Shaping a nanobody to a helical site on a peanut decarboxylase

How does a protein loop grip a surface that is partly greasy and partly charged? Covering hydrocarbon and aromatic side chains is usually favorable, but the polar groups among them must give up water and find new partners. That was the problem posed by a mostly helical site on 2-oxo-4-hydroxy-4-carboxy-5-ureidoimidazoline decarboxylase from peanut, Arachis hypogaea. Every structure and every shift in binding described here came from computation, not from experiment.

The target sequence, possibly one domain of the enzyme, was: MIDTSPFSSLDHATSFARQLWFKESCIQSWLDAFSGQSHVYRAISHAPGSMMREMLQWDRKYRAKFGFEFRTSTETWCSQEILDEVKSRYENTLVVELDIAAWEEFKLIAHGLERLWDSKKDSDFVLFI

The starting nanobody was: QVQLAETGGGLVQPGGARTLSCAASESIFSNSPVGWYRQAPGKPRELVAEIASFGVTGYGDSLKGRFTISRDNAANTVNLQMNNLAPEDTALYYCNALKRIGGRTENYWGQGTQVTVSS

This is the structural model for those sequences.
């Protein structure tokens, strides 16, 4: 039972997080959040050597053009899918790519909240965000 | 089924101003970047202005200062204010919204609205 939680449901917690991320955060806060390891590396250890080199090349091109690390919410994609996505998104303008990256990162935040909620719902868990 | 509708085109004299509006049939703009593009006869379509879902804007080269893009997410509209128009601004102006589905990008286009600058 979650009788001391300030949130009555996962939906309320997610809506509050959305408000914080998009309305309360400035762009610099997003850039700080994007400063972690590029998500290209999620699949790179399973890539053939020539594909690994191409992924590293495109990761560097992406970072040089946009000034932040590649972000994707797709945790199950194989190396080729990640490579195709980086190549496709490389063609975006900075304005479009920043929008996409912010939404992809929010999707990861929402997934994280869901996992916390599910793992703690049998206790007096209080979700503070 | 997202449908985009551009309005506000027409005939305008050199030096004049015009505001174009893009409306969507669904509440798509709150989480999608939107762009205005134009295409003059015999030329490729080019970016005029764009606005992120969170409000940051970008403009085509040499158009900043004359053109201003803004959005009203509650009204589900994106507007393009065009000032100091010249004959070279004559084109069919298109609205585009970009939606992410399953980690992929889909583009939605309107039918366009004609702006004609002539004396």
């Amino acid at each position: 039972m979650i009788d001391t939680s300030p949130f009555s449901s996962l939906d309320h917690a997610t809506s509050f997080a959305r408000q914080l991320w998009f309305k309360e955060s400035c762009i610099q806060s997003w850039l700080d959040a994007f400063s972690g390891q590029s998500h290209v590396y999620r699949a790179i250890s399973h890539a053939p050597g020539s594909m690994m080199r191409e992924m590293l090349q495109w990761d560097r091109k992406y970072r040089a053009k946009f000034g932040f690390e590649f972000r994707t919410s797709t945790e199950t994609w194989c190396s080729q899918e990640i490579l195709d996505e980086v190549k496709s998104r490389y063609e975006n303008t900075l304005v479009v790519e920043l929008d996409i990256a912010a939404w992809e990162e929010f999707k990861l935040i929402a997934h994280g909240l869901e996992r916390l909620w599910d793992s703690k719902k049998d206790s007096d868990f209080v979700l503070f965000i | 089924q997202v449908q985009l509708a551009e309005t506000g085109g027409g005939l305008v004299q050199p030096g004049g101003a015009r505001t174009l509006s893009c409306a969507a049939s669904e509440s798509i703009f709150s989480n999608s970047p939107v762009g205005w593009y134009r295409q003059a006869p015999g030329k490729p379509r080019e970016l005029v202005a764009e606005i992120a879902s969170f409000g940051v804007t970008g403009y085509g080269d040499s158009l900043k200062g004359r053109f201003t893009i803004s959005r009203d997410n509650a009204a589900n509209t994106v507007n393009l204010q065009m000032n100091n128009l010249a004959p070279e601004d004559t084109a069919l102006y298109y609205c585009n919204a970009l939606k992410r589905i399953g980690g992929r990008t889909e583009n939605y286009w309107g039918q366009g609205t004609q702006v004609t600058v002539s004396s």

Numbering runs sequentially along each chain and follows no antibody scheme. At the outset, the binder's CDR1 laid N31 against target W103, and P33 against target V96 and D99. In CDR2, E50 hydrogen-bonded to target T93, S53 bonded to target D99 and W103, and F54 rested on target W30, L98 and D99. From CDR3, R100 formed salt bridges with target E85 and E104. Each mutant was built from the best design so far, called the reference, and compared with it. All changes were in the binder.

1. T105→I, in CDR3, was predicted to be damaging. The threonine had only grazed target I100, whereas isoleucine settled against both I100 and R89. However, binder R100 left target I100, gaining a hydrogen bond to target T72, and binder R104 lost target W77. The local gain may have been paid for by disturbing the rest of the loop. The starting design remained the reference.

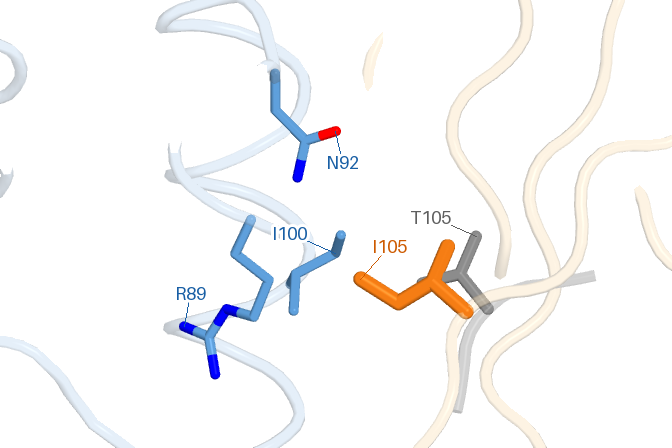
T105→I beside target R89, N92 and I100, with the old side chain in gray, the new one in orange and target residues in blue. Only one of the repeated predictions is pictured each time, with dashes for its possible hydrogen bonds; the text counts only contacts that most of the models share.

2. Together, A52→S and F54→K in CDR2 and I101→G in CDR3 were predicted to be advantageous. Residue 52 shifted from target D99 to V95. Lysine 54 kept the phenylalanine's contact with target W30, traded L98 and D99 for I27, and hydrogen-bonded to the backbone of target F22 and S25. Lysine plausibly suited this spot because its hydrocarbon stem can lie on nonpolar side chains while its tip reaches backbone carbonyls. Residue 101 had no lasting contact before or after. Elsewhere, binder N31 gained a backbone hydrogen bond to target W103, while binder S53 lost its bond to that tryptophan. No single change could be credited, and all three entered the reference.

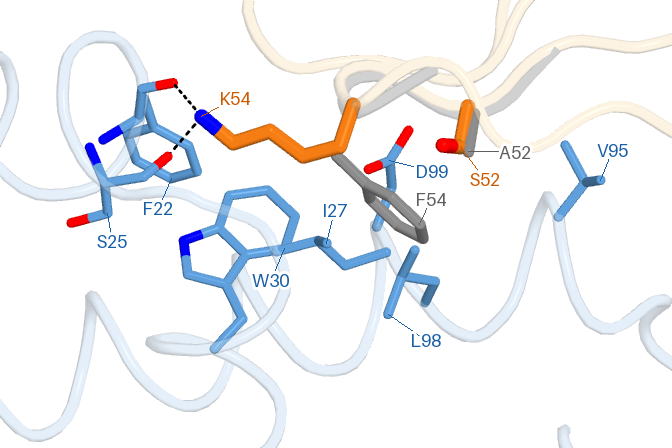
F54→K and A52→S near target F22, S25, I27, W30, V95 and D99, with the old binder laid onto the new pose.

3. N31→G, in CDR1, was also predicted to be advantageous. Removing the side chain gave up contact with target F22 and W103, but the backbone hydrogen bond to W103 survived, and binder P33 now reached target V95. Glycine may have let the loop sit more comfortably, or spared it the cost of burying an amide against aromatic rings. This mutant became the reference.

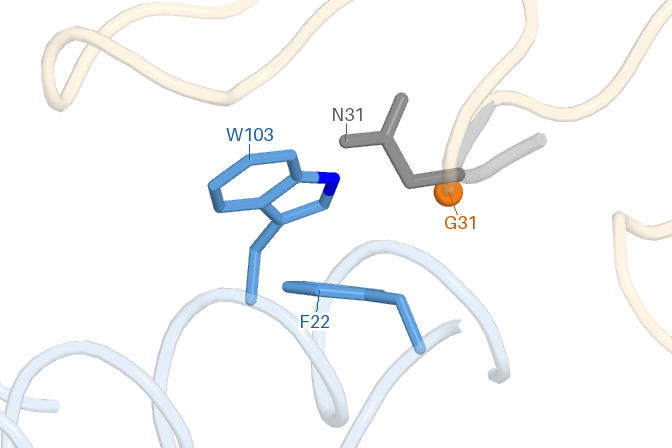
N31→G beside target F22 and W103.

4. The prediction for S30→D and P33→A in CDR1, with S53→A and V56→I in CDR2, was severely damaging. Aspartate 30 turned a glancing contact into a salt bridge with target K23, and residue 56 stayed on target L98. Alanine 33 gained a backbone bond to target D99 but lost the proline's hold on V95 and V96, while alanine 53 kept only its backbone bond to D99. The lost nonpolar contact and hydroxyl bond may have outweighed an exposed salt bridge. The reference stood.

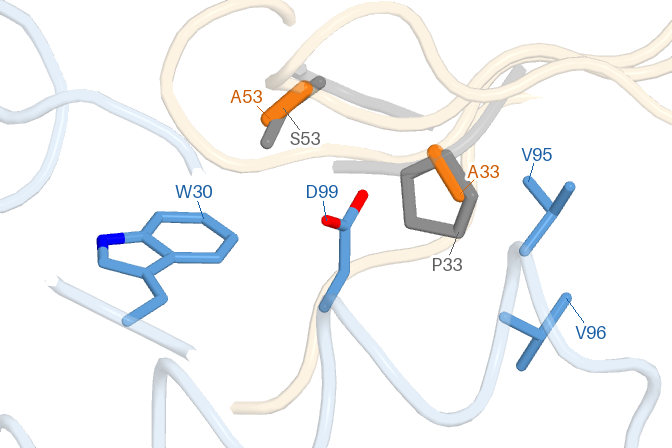
P33→A and S53→A near target W30, V95, V96 and D99.

5. E50→I, alone in CDR2, was predicted to be highly damaging. Glutamate had hydrogen-bonded to target T93 while lying against T93 and V95. Isoleucine kept only V95, and binder P33 slipped off that valine. The position seemed to need a polar tip for the threonine, which hydrocarbon could not supply. The glutamate stayed.

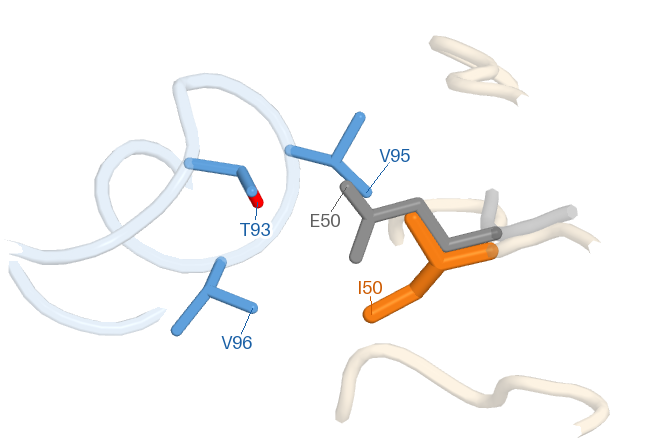
E50→I beside target T93, V95 and V96.

6. Combining S32→T in CDR1, E50→P in CDR2 and G101→L in CDR3 was predicted to be very damaging. No reliable binding arrangement emerged, so there were no new contacts to read. Serine 32 had only brushed target D99, and glycine 101 had no stable partner. Proline 50 was a natural suspect, since it cannot make the glutamate's bond to target T93 and may distort a strand. The mutant was dropped.

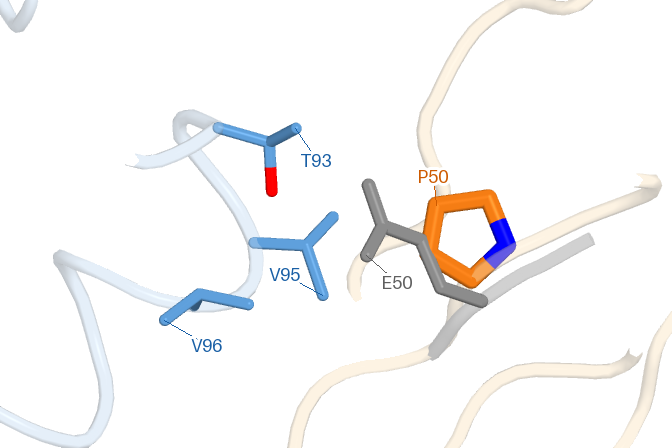
E50→P beside target T93, V95 and V96.

7. A charge reversal, E50→K, was likewise predicted to be strongly damaging, and the complex could not be modelled with confidence. Lysine is long and polar, but its tip donates hydrogen bonds where glutamate accepts them. Length and polarity alone were apparently not enough beside target T93, and the reference was unchanged.

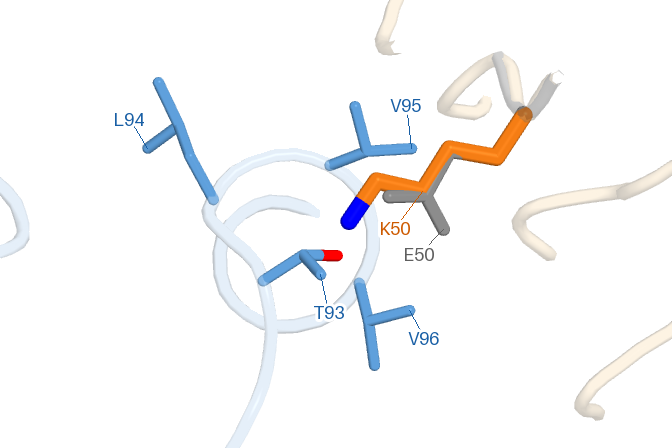
E50→K near target T93, L94, V95 and V96, with the mutant laid onto the earlier design's pose.

8. G31→F in CDR1, with S52→Y and V56→Y in CDR2, was predicted to be deeply damaging. The original small residues had sat against target W103, V95 and L98, respectively. With aromatic rings in their place, no convincing complex formed in the model. Crowding was a reasonable guess, although it could not be pinned on one position. None was kept.

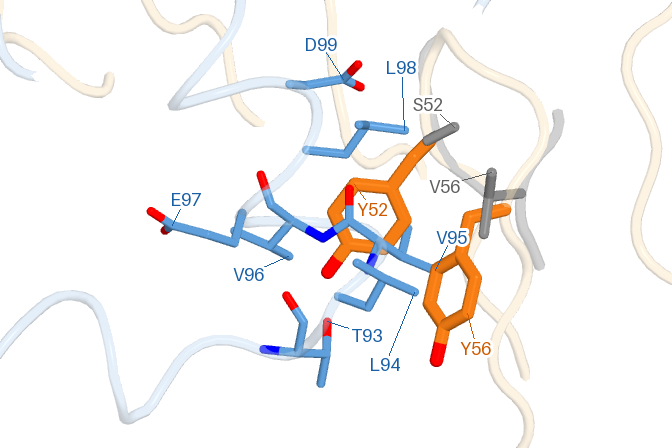
S52→Y and V56→Y near target V95, L98 and D99, with the mutant laid onto the earlier design's pose.

9. For G31→Y, E50→Y and G101→F, one in each CDR, the predicted effect was again severely damaging, and the binder's placement was uncertain. The mutant put bulk where glycine 31 had approached target W103 and removed the glutamate that bonded to target T93. Either could have mattered, as could the ring at position 101. The reference held.

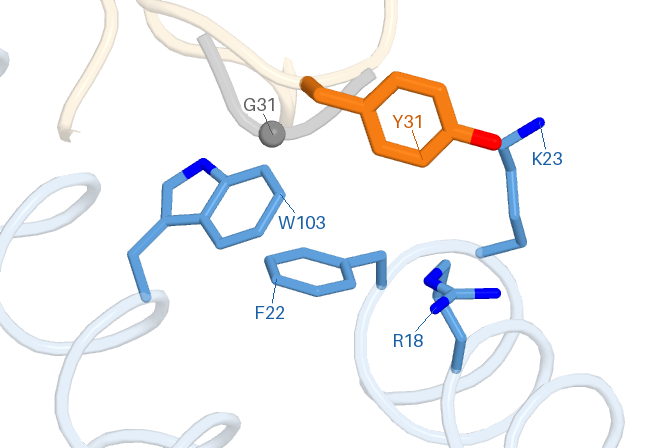
G31→Y near target R18, F22, K23 and W103.

10. E26→D and S30→N in CDR1, with S53→R in CDR2, were predicted to be heavily damaging. Arginine 53 lay on target F22 and W30 and formed a salt bridge with D99, but lost the serine's backbone bond to that aspartate. The shorter acid at 26 lost its salt bridge to target K23, which asparagine 30 only skimmed. Binder G31 also lost its bond to target W103, and binder P33 and S52 left target V95. These scattered losses suggested that the loops had been unseated, and the changes were discarded.

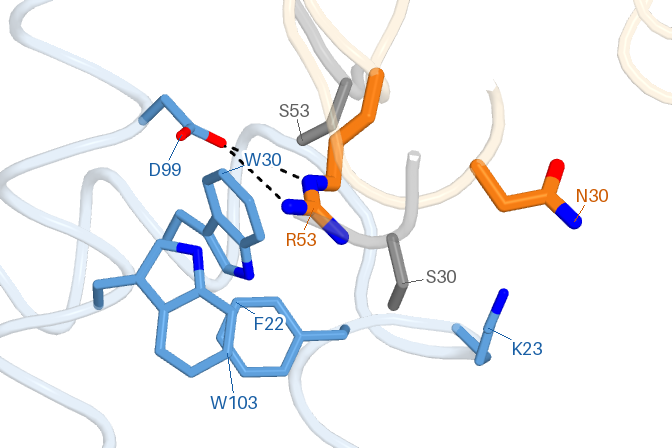
S53→R and S30→N near target F22, K23, W30, D99 and W103.

11. R100→Y, in CDR3, was predicted to be tolerated, with essentially no change in binding. Arginine had paired with target E85 and E104, but also sat near the positive target residues R89 and K107. Tyrosine gave up attraction and repulsion alike, stayed on target I100 and W103, and hydrogen-bonded to E104. The charge therefore seemed to offer little net benefit. Without a gain, the reference kept its arginine.

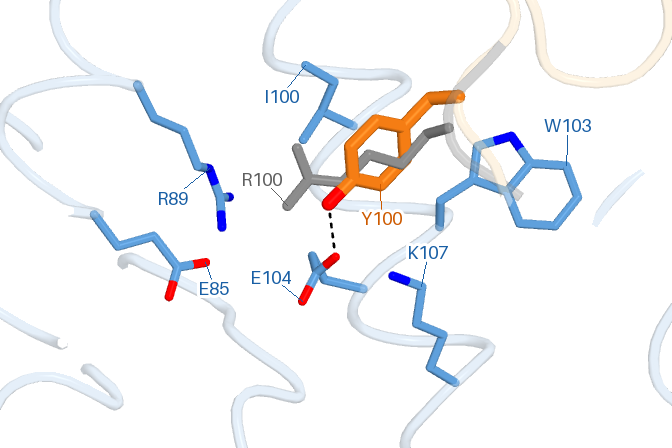
R100→Y among target E85, R89, I100, W103, E104 and K107.

12. S32→N in CDR1, S53→Y in CDR2, and R100→F and G102→T in CDR3 were predicted to be advantageous as a set. Asparagine 32 exchanged a faint contact with target D99 for a hydrogen bond to W103. Tyrosine 53 lost the serine's side-chain bond to target D99 but preserved the backbone bond, and laid its ring on target F22 and W30. Phenylalanine 100 shed the arginine's charged interactions and covered target D99, I100 and W103, while residue 102 still had no regular partner. Binder V56 gained target L94, and binder P33 lost target V95. Covering aromatic surface while retaining backbone bonds probably helped, though the contributions could not be separated. All four changes joined the reference.

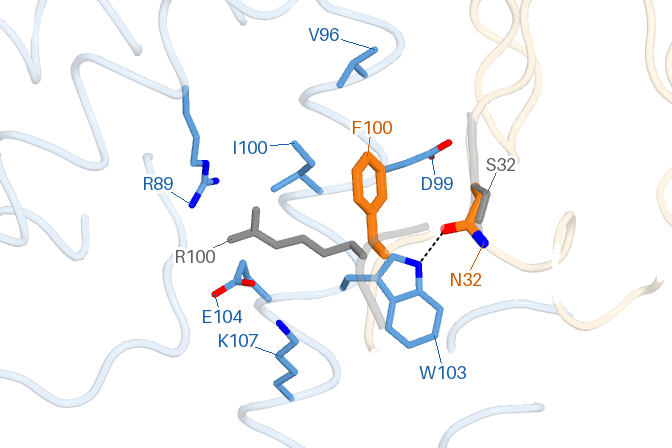
R100→F and S32→N near target D99, I100, W103, E104 and K107.

13. P33→V in CDR1, S52→T in CDR2 and L98→A in CDR3 were together predicted to be very damaging. Valine 33 swapped target V96 for V95, and threonine 52 stayed on V95. Alanine 98 lost the leucine's contact with target V96 and scarcely reached D99. Although binder V56 gained target I27, binder G31 and N32 lost their hydrogen bonds to target W103, and binder Y53 lost its bond to target D99. Uncovering V96 and replacing the rigid proline may have shifted the loops. The reference was retained.

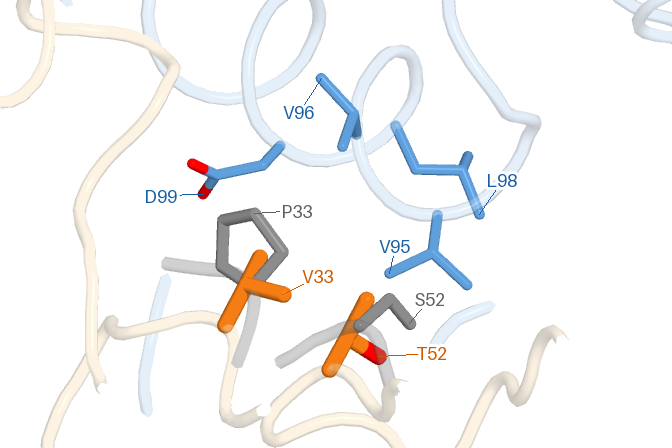
P33→V and S52→T beside target V95, V96, L98 and D99.

14. On its own, E50→W in CDR2 was predicted to be profoundly damaging, leaving no dependable model of the complex. Tryptophan offers ample nonpolar surface for target V95, but it is bulky and cannot accept a hydrogen bond from target T93 as a carboxylate can. That reading fitted the earlier replacements here, and glutamate remained.

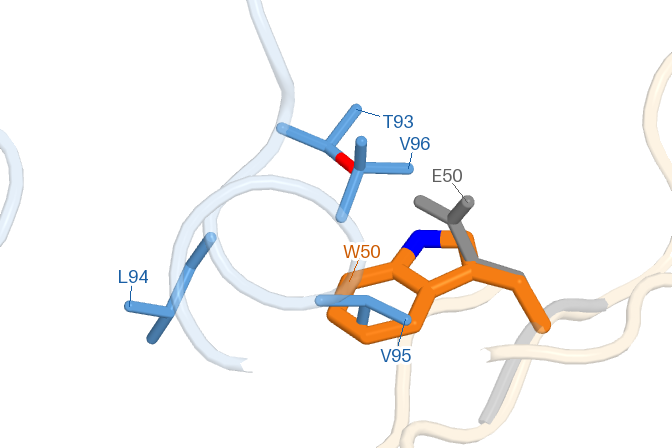
E50→W near target T93, L94, V95 and V96, with the mutant laid onto the earlier design's pose.

15. N32→Y and P33→Y in CDR1, with Y53→F and K54→L in CDR2, were predicted to be severely damaging. With no trustworthy pose, the cause could only be inferred. Leucine 54 could not make the lysine's bonds to the backbone of target F22 and S25, and phenylalanine 53 lacked the tyrosine's hydroxyl. The new tyrosines also replaced compact residues that had bonded to target W103 and rested on target V96. The reference did not change.

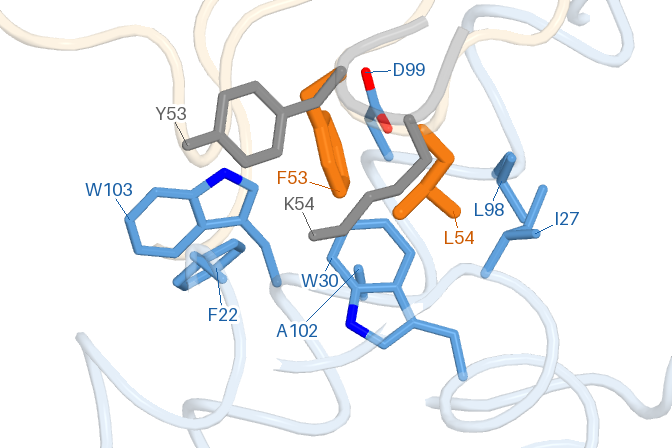
K54→L and Y53→F near target F22, I27, W30, D99 and W103, with the mutant laid onto the earlier design's pose.

The best design overall was mutant 12, carrying N31→G, S32→N, A52→S, S53→Y, F54→K, R100→F, I101→G and G102→T. It was predicted to bind far better than the starting nanobody, with a confidently modelled interface.

Its sequence was: QVQLAETGGGLVQPGGARTLSCAASESIFSGNPVGWYRQAPGKPRELVAEISYKGVTGYGDSLKGRFTISRDNAANTVNLQMNNLAPEDTALYYCNALKFGTGRTENYWGQGTQVTVSS

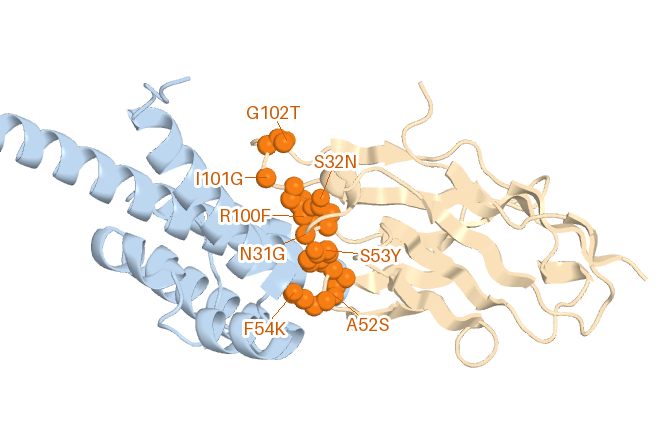
The whole final complex, with the target in pale blue, the binder in pale orange and side chains that differ from the start as orange spheres.

What, then, did this target want? The clearest predicted preferences, each tested alone, were for glutamate at binder position 50, bonded to target T93, and glycine rather than asparagine at 31, with its backbone bonded to target W103. From changes made in groups, the predictions favored asparagine at 32 for target W103, tyrosine at 53 on target F22 and W30, and lysine at 54 reaching the target's backbone. An uncharged ring at 100 suited target I100 and W103, though tyrosine alone brought no gain. The favored design also kept binder P33 and L98 over target V96, compact residues at 52 and 56 along target L94, V95 and L98, and binder E26 paired with target K23. The predictions argued against replacing E50, against combinations that put large rings at 31, 32, 33, 52 or 56, and against buying a new salt bridge at the expense of existing packing and backbone hydrogen bonds.